# Side-chain chemistry of a helical minibinder against immunoglobulin-like domain containing receptor 2

The site considered here on immunoglobulin-like domain containing receptor 2 poses a problem of mixed chemistry. Aliphatic and aromatic side chains lie among charges of both signs and exposed backbone, so a binder must cover nonpolar surface while compensating the polar groups it removes from water.

The target sequence is: MVEGLQVTVPDKKKVAMLFQPTVLRCHFSTSSHQPAVVQWKFKSYCQDRMGESLGMSSPRAQALSKRNLEWDPYLDCLDSRRTVRVVASKQGSTVTLGDFYRGREITIVHDADLQIGKLMWGDSGLYYCIITTPDDLEGKNEESVELLVLGE

The starting design, a three-helix minibinder of 66 residues, is: LREELRQMIRYVERLIERGNYSPRIMERFKEYYDIMKEALEEDDDDEEIFLIMRAFSNFMYSVEHQ

Folding the sequences together gives this model.
Amino acid sequence: MVEGLQVTVPDKKKVAMLFQPTVLRCHFSTSSHQPAVVQWKFKSYCQDRMGESLGMSSPRAQALSKRNLEWDPYLDCLDSRRTVRVVASKQGSTVTLGDFYRGREITIVHDADLQIGKLMWGDSGLYYCIITTPDDLEGKNEESVELLVLGE
Amino acid sequence: LREELRQMIRYVERLIERGNYSPRIMERFKEYYDIMKEALEEDDDDEEIFLIMRAFSNFMYSVEHQ
Repeated sequence: MVEGLQVTVPDKKKVAMLFQPTVLRCHFSTSSHQPAVVQWKFKSYCQDRMGESLGMSSPRAQALSKRNLEWDPYLDCLDSRRTVRVVASKQGSTVTLGDFYRGREITIVHDADLQIGKLMWGDSGLYYCIITTPDDLEGKNEESVELLVLGE
Repeated sequence: LREELRQMIRYVERLIERGNYSPRIMERFKEYYDIMKEALEEDDDDEEIFLIMRAFSNFMYSVEHQ
């Protein structure tokens, strides 16, 4: 039996269509009687050491590189090697968007679900559902969802 | 995941048909097309398919600069 905060994302990977809306689902449970703060944070895929997107490399070279590594070159890097942005946060009934997302149709609904309006190519990446309670609870307070945007 | 790969293949076919990209980018589209077709034909597992799709999505971001 897990006491305290537990965060669950039903889909660790989500594929969605360019220019269509999507929902990244996140659920949490807590033994705290205090209101939780829900935050979604975005991290882009890793850039190489020269700041270039890994996608500009030959696909064959990328496939060989991944097969020879214990780590994923798209996912395993320091935050300084990627774009990191707060997407939105929810406290009570109030949702606040991160500065980069101002003007987009983005909100947090239900428990902790992130609703994103018409998707762009730059929306592909990792999304972290982060739950904060005032109590000092043991347990994992975040889970991630990888969103992959497809054309058409 | 296989249906999504088919959708991505069709998308790449349209990009190649359009032909309004630089020669380097067009070469990359053709390379991705070949790899996607091979993955579908060889019944690669979902993890390999997702890696290919991730690479292509990241490439498209670079092309479109969103």

All structures and effects on binding described here are computational predictions, not laboratory measurements. Each variant is made from the template, meaning the best design so far, and its edits are carried forward only if it improves on that template.

## 1. R14Y+F50L

Binder Arg14, on helix 1, forms a salt bridge with target Glu152, while Phe50, on helix 3, rests against target Lys13, Val15, Glu146 and Leu148. If R14Y+F50L is tested, it is predicted to come out behind the template. The variant cannot be placed reliably on the target. Losing either the charge pair or the broad aromatic surface could be responsible.

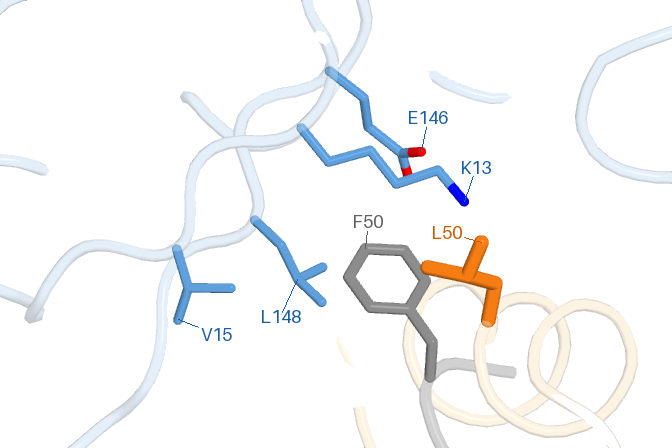
F50L, with the old side chain in gray, the new one in orange, and target Lys13, Val15, Glu146 and Leu148 in blue. Dashes in these pictures mark polar contacts in a single prediction; the text follows the consensus of the predictions, so the two can differ.

## 2. N58R

Binder Asn58, on helix 3, hydrogen-bonds to target Ser53 and lies against target Tyr74. The predicted affinity for N58R shows a decline from the template. No dependable arrangement of the complex emerges, but a long, charged arginine may fit poorly where a compact amide sits close to the target.

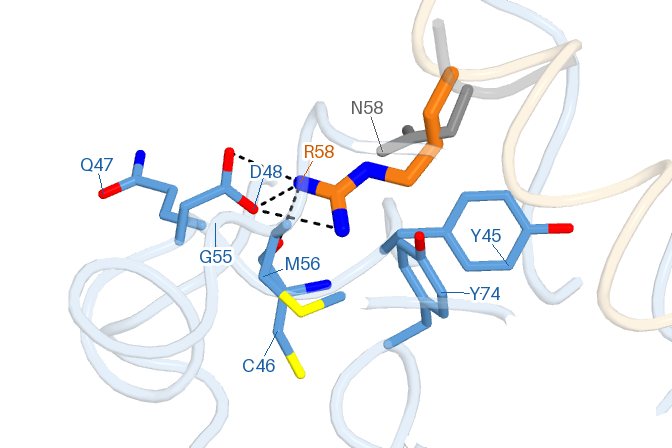
N58R, shown with target residues including Tyr45, Cys46, Gly55, Met56 and Tyr74.

## 3. E4A+E48Q

Binder Glu4, on helix 1, contacts target Val15 and Leu150, and Glu48, on helix 3, pairs with target Arg67. If we introduce E4A+E48Q, we expect to see looser binding. The modelled geometry is too uncertain to assign new contacts. Alanine may be too short to cover the nonpolar patch, although its effect cannot be separated from that of the glutamine.

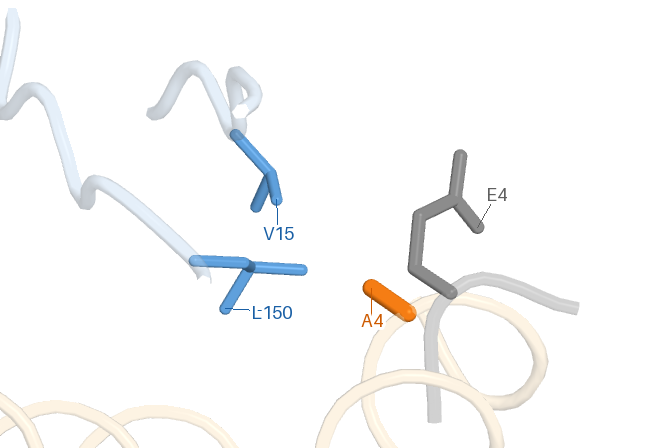
E4A, shown with target Val15 and Leu150.

## 4. Y11F+Y61T

Binder Tyr11, on helix 1, touches target Trp121, Gly151 and Glu152, while Tyr61, on helix 3, touches target Trp121 and Gly122. If tested, Y11F+Y61T is predicted to come out ahead, and it becomes the template.

Phe11 keeps the same partners, suggesting that the hydroxyl is dispensable. Thr61 still meets target Gly122 and adds a hydrogen bond to the backbone of Trp121, while binder Gln7 gains contact with target Met17. A short hydroxyl-bearing side chain may suit this exposed backbone, though neither edit can be credited alone.

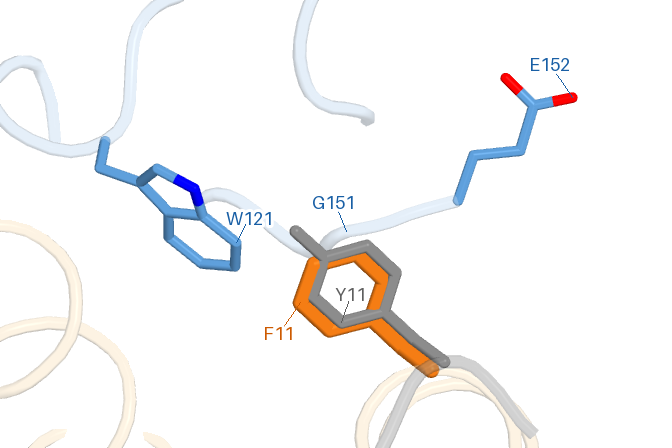
Y11F, shown with target Trp121, Gly151 and Glu152.

## 5. E31D

Binder Glu31, on helix 2, only grazes target Pro59 and Arg60 in the template. The computed affinity for E31D shows no real departure, and the edit is not kept. The shorter aspartate has no persistent target contact, which suggests that the marginal contacts of glutamate contribute little.

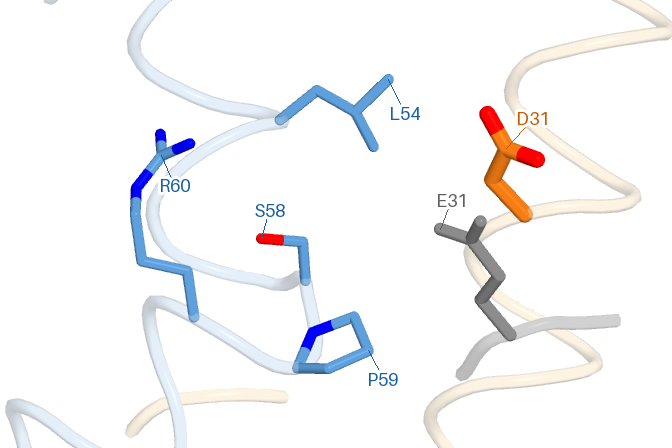
E31D, shown with target Leu54, Ser58, Pro59 and Arg60.

## 6. E4Y+S62A

Binder Glu4 still lies on target Val15 and Leu150, whereas Ser62, on helix 3, now has no consistent partner. If we introduce E4Y+S62A, we expect tighter binding, so both edits enter the template.

Tyr4 covers target Met17 as well as Val15 and Leu150, and Ala62 remains unengaged. Binder Gln7 gains a hydrogen bond to the backbone of target Gly151, and binder Met53 regains contact with target Leu150. An aromatic ring plausibly suits this nonpolar patch better than a carboxylate, but alanine may also help by favoring the helix.

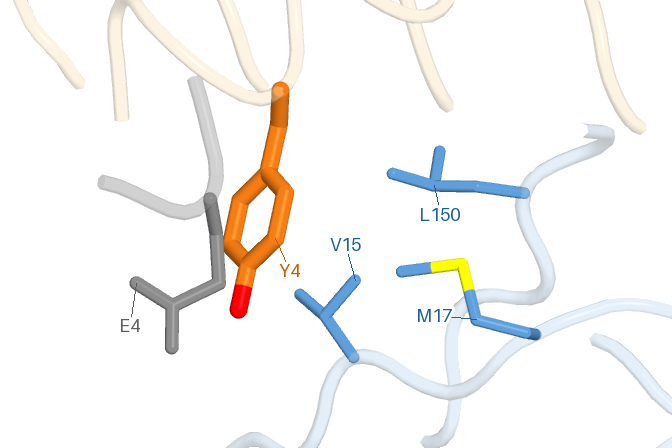
E4Y, shown with target Val15, Met17 and Leu150.

## 7. E38Y+M53I

Binder Glu38, on helix 2, makes no lasting target contact, while Met53, on helix 3, lies across target Leu148 and Leu150. If E38Y+M53I is tested, it is predicted to fall far behind the template. No credible binding geometry is found. A β-branched isoleucine may fail to follow the leucine surface as flexible methionine does, though the added tyrosine could also be at fault.

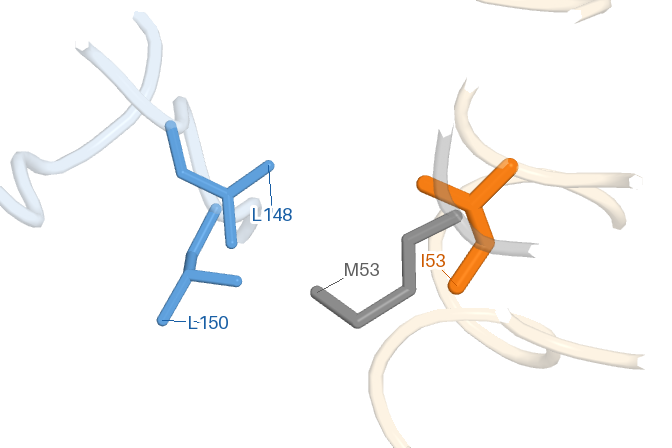
M53I, shown with target Leu148 and Leu150.

## 8. R54K+Q66E

Binder Arg54, on helix 3, forms salt bridges with target Asp72 and Glu146 and lies against Tyr45, Tyr74 and Leu75, near the like charge of Lys13. The binder's terminal Gln66 has no regular partner. For R54K+Q66E, predicted affinity declines from the template.

Lys54 preserves the salt bridges and tyrosine contacts but loses target Leu75, and Glu66 stays unengaged. Charge alone may not replace the broad, flat guanidinium group, although the terminal edit confounds the comparison.

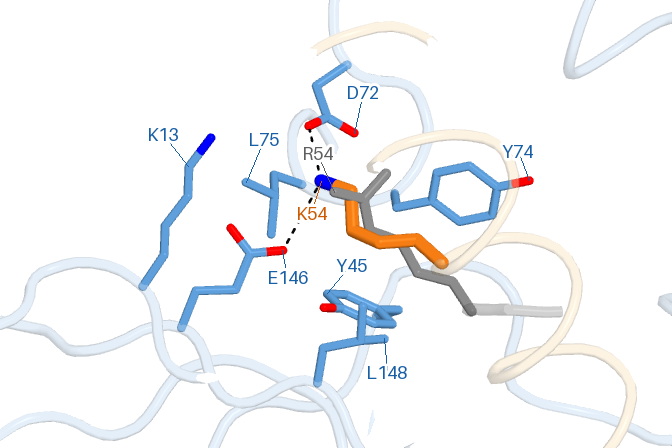
R54K, shown with target residues including Tyr45, Asp72, Tyr74, Leu75 and Glu146.

## 9. E38Q

This edit neutralizes binder Glu38, which has no settled target partner in the template. If we introduce E38Q, we expect essentially steady binding, and the template stands. Gln38 is equally unengaged, so the charge here appears to matter little in this background.

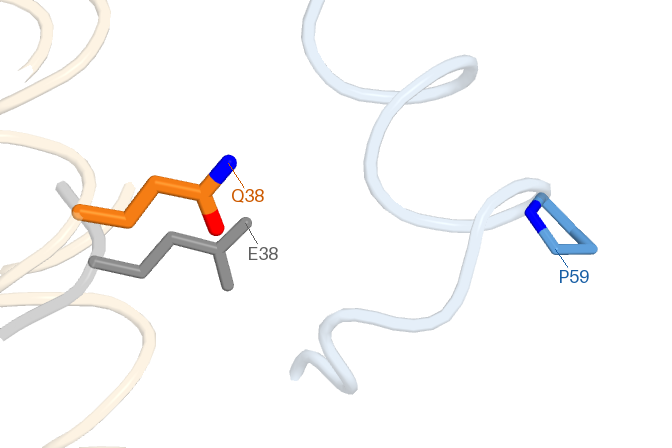
E38Q, shown with target Pro59.

## 10. R54I

Isoleucine replaces binder Arg54, which links target Asp72 and Glu146 beside Tyr45, Tyr74 and Leu75. If tested, R54I is predicted to come out far behind the template.

Ile54 touches only target Tyr45. The binder shifts, and its Met8 and Met53 both lose target Leu150. A short hydrocarbon cannot pair with the carboxylates, and the wider disruption suggests that arginine helps position the whole binder.

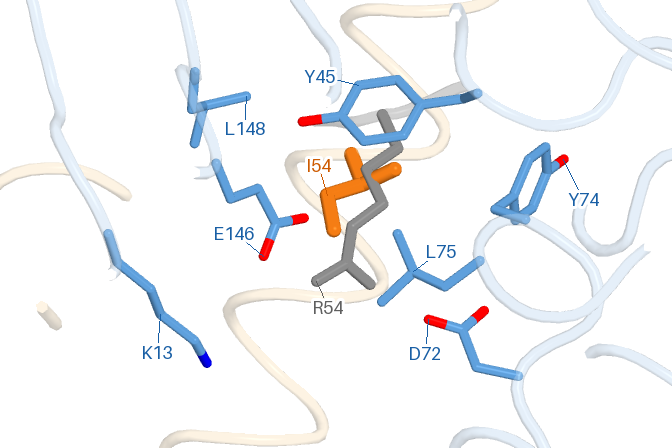
R54I, shown with target residues including Tyr45, Asp72, Tyr74 and Glu146.

## 11. A55G

The methyl group of binder Ala55, on helix 3, rests against target Tyr74. The predicted affinity for A55G shows an improvement over the template, and the edit is carried forward.

Gly55 of the binder only brushes that tyrosine, while binder Arg28 gains packing against target Met56. Glycine usually destabilizes a helix, so removing the methyl may relieve crowding enough to offset that cost. The contacts alone do not establish the reason.

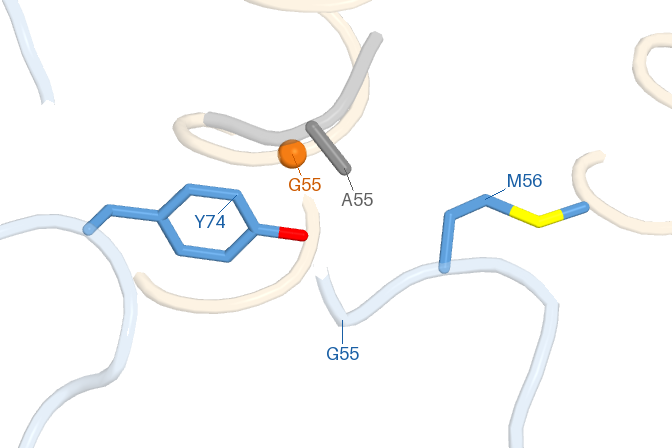
A55G, shown with target Gly55, Met56 and Tyr74.

## 12. L51A

Binder Leu51, on helix 3, sits against target Pro73 and Tyr74 in the template. If we introduce L51A, we expect to see looser binding.

Ala51 loses these partners and makes only glancing contact with target Lys66. Among other changes, binder Met8 leaves target Leu150 and binder Phe56 leaves target Trp121. Leucine's nonpolar reach probably helps seat the helix, and a new salt bridge from binder Glu38 to target Arg60 apparently does not compensate.

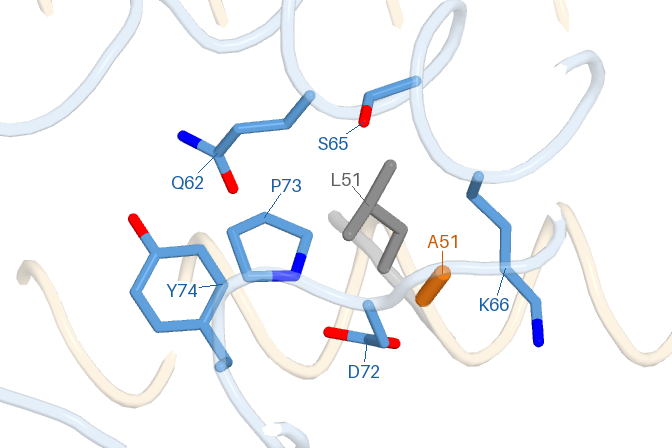
L51A, shown with target residues including Lys66, Pro73 and Tyr74.

## 13. R54S

Serine replaces binder Arg54 amid target Asp72, Glu146, Tyr45, Tyr74 and Leu75. The computed affinity for R54S shows a large decline from the template.

Ser54 retains only target Tyr45, and helix 1 loses packing against target Met17 and Leu150. A small polar residue thus fares poorly, as the nonpolar isoleucine does, which suggests that this position needs length and positive charge together.

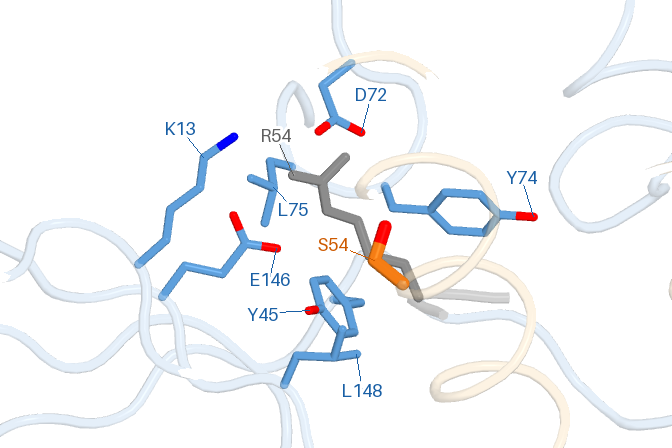
R54S, shown with target residues including Tyr45, Asp72, Leu75 and Glu146.

## 14. Y32H

Binder Tyr32, on helix 2, lightly touches target Met56 and Tyr74. If we introduce Y32H, we expect roughly unchanged binding, so tyrosine stays.

His32 finds no stable partner, and the binder moves on the target. Binder Glu48 parts from target Lys66, while binder Phe50 and Ser57 gain target Glu146 and Trp121, respectively. Such losses and gains may approximately cancel.

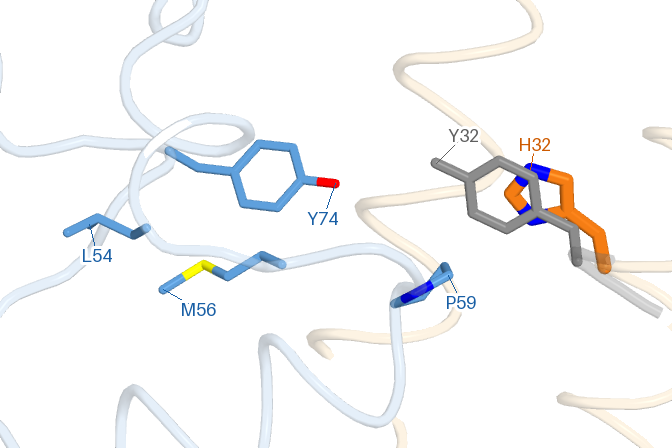
Y32H, shown with target Leu54, Met56, Pro59 and Tyr74.

## 15. F56Y

Binder Phe56, on helix 3, contacts target Trp121, and the edit adds a hydroxyl to its ring. If F56Y is tested, it is predicted to finish far behind the template. The complex is too uncertain for its contacts to explain this. One possibility is that the hydroxyl is buried without a partner, disturbing the interface or the binder's own core.

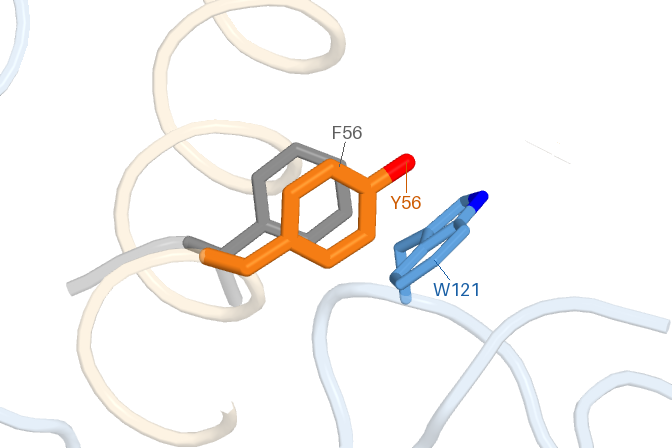
F56Y, shown with target Trp121.

## 16. E31D+S57Y

Binder Glu31 now lacks a regular partner, while binder Ser57, on helix 3, hydrogen-bonds to target Ser124 and the backbone of Val149. For E31D+S57Y, predicted affinity declines steeply from the template.

Asp31 touches target Pro59. Tyr57 contacts target Tyr45, Trp121, Ser124 and Leu148, with hydrogen bonds to Ser124 and the Trp121 backbone, but the bond to Val149 is gone. The binder shifts, separating its Gln7 from target Met17 and Gly151 and its Phe11 from target Trp121. Because E31D alone is neutral in an earlier template, the tyrosine is the likelier cause, its bulk apparently gaining local contacts at the expense of helix 1.

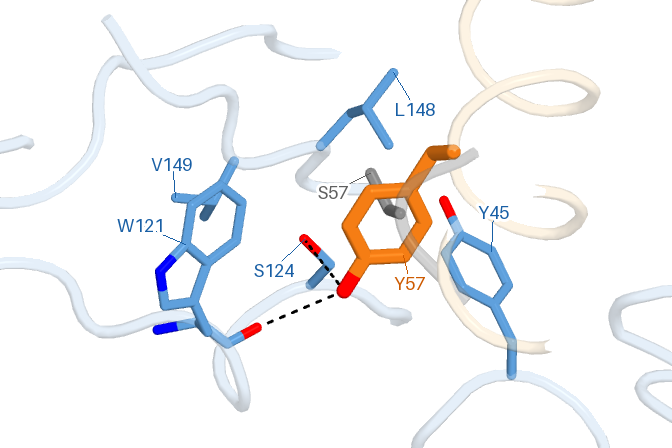
S57Y, shown with target Tyr45, Trp121, Ser124, Leu148 and Val149.

## 17. E48K

Binder Glu48 lies against target Lys66 and forms a salt bridge with it, and the edit reverses its charge. If we introduce E48K, we expect tighter binding, and the variant becomes the template.

Lys48 itself holds no persistent target contact. Elsewhere, binder Glu38 pairs with target Arg60, binder Tyr32 hydrogen-bonds to the backbone of target Gly55, and binder Arg54 no longer sits close to target Lys13. The benefit therefore seems indirect: releasing one salt bridge may let the interface settle more favorably.

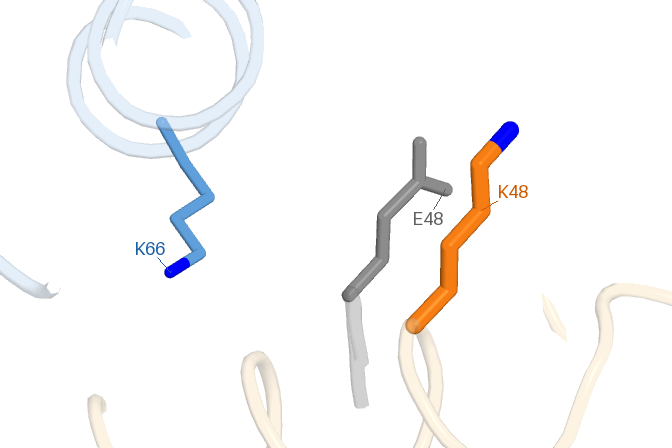
E48K, shown with target Lys66.

## The resulting design and the preferences of the site

The best design carries E4Y+Y11F+E48K+A55G+Y61T+S62A. It is predicted to bind far better than the starting design, and its interface is modelled with confidence.

Its sequence is: LREYLRQMIRFVERLIERGNYSPRIMERFKEYYDIMKEALEEDDDDEKIFLIMRGFSNFMTAVEHQ

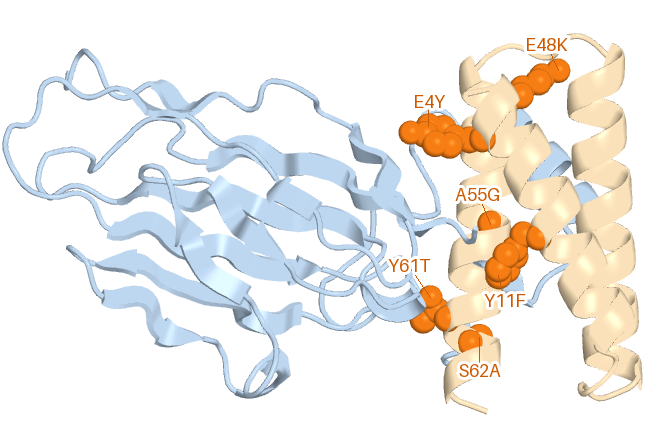
The whole final complex, with the target in pale blue, the binder in pale orange, and side chains that differ from the start as orange spheres.

The predictions favor a binder anchored through helix 3. The clearest preference is for arginine at position 54, pairing with target Asp72 and Glu146 while lying against Tyr45 and Tyr74. Around it, single edits support leucine at 51, glycine at 55, phenylalanine at 56 and asparagine at 58. Paired edits point less firmly to phenylalanine at 50 and methionine at 53 over target Leu148, and to small hydroxyl-bearing residues at 57 and 61 that bond to the target backbone.

On helix 1, the favored designs place aromatic rings at position 4, over target Val15, Met17 and Leu150, and at 11, against target Trp121. Binder positions 31, 32 and 38 tolerate the modest changes tried, and 48 favors lysine over glutamate despite the lost salt bridge.

The predictions disfavor short, uncharged residues at binder position 54, truncation at 51, a ring hydroxyl at 56, and bulky replacements at 57 or 58. An added contact appears worthwhile only when the rest of the binder stays seated on the target.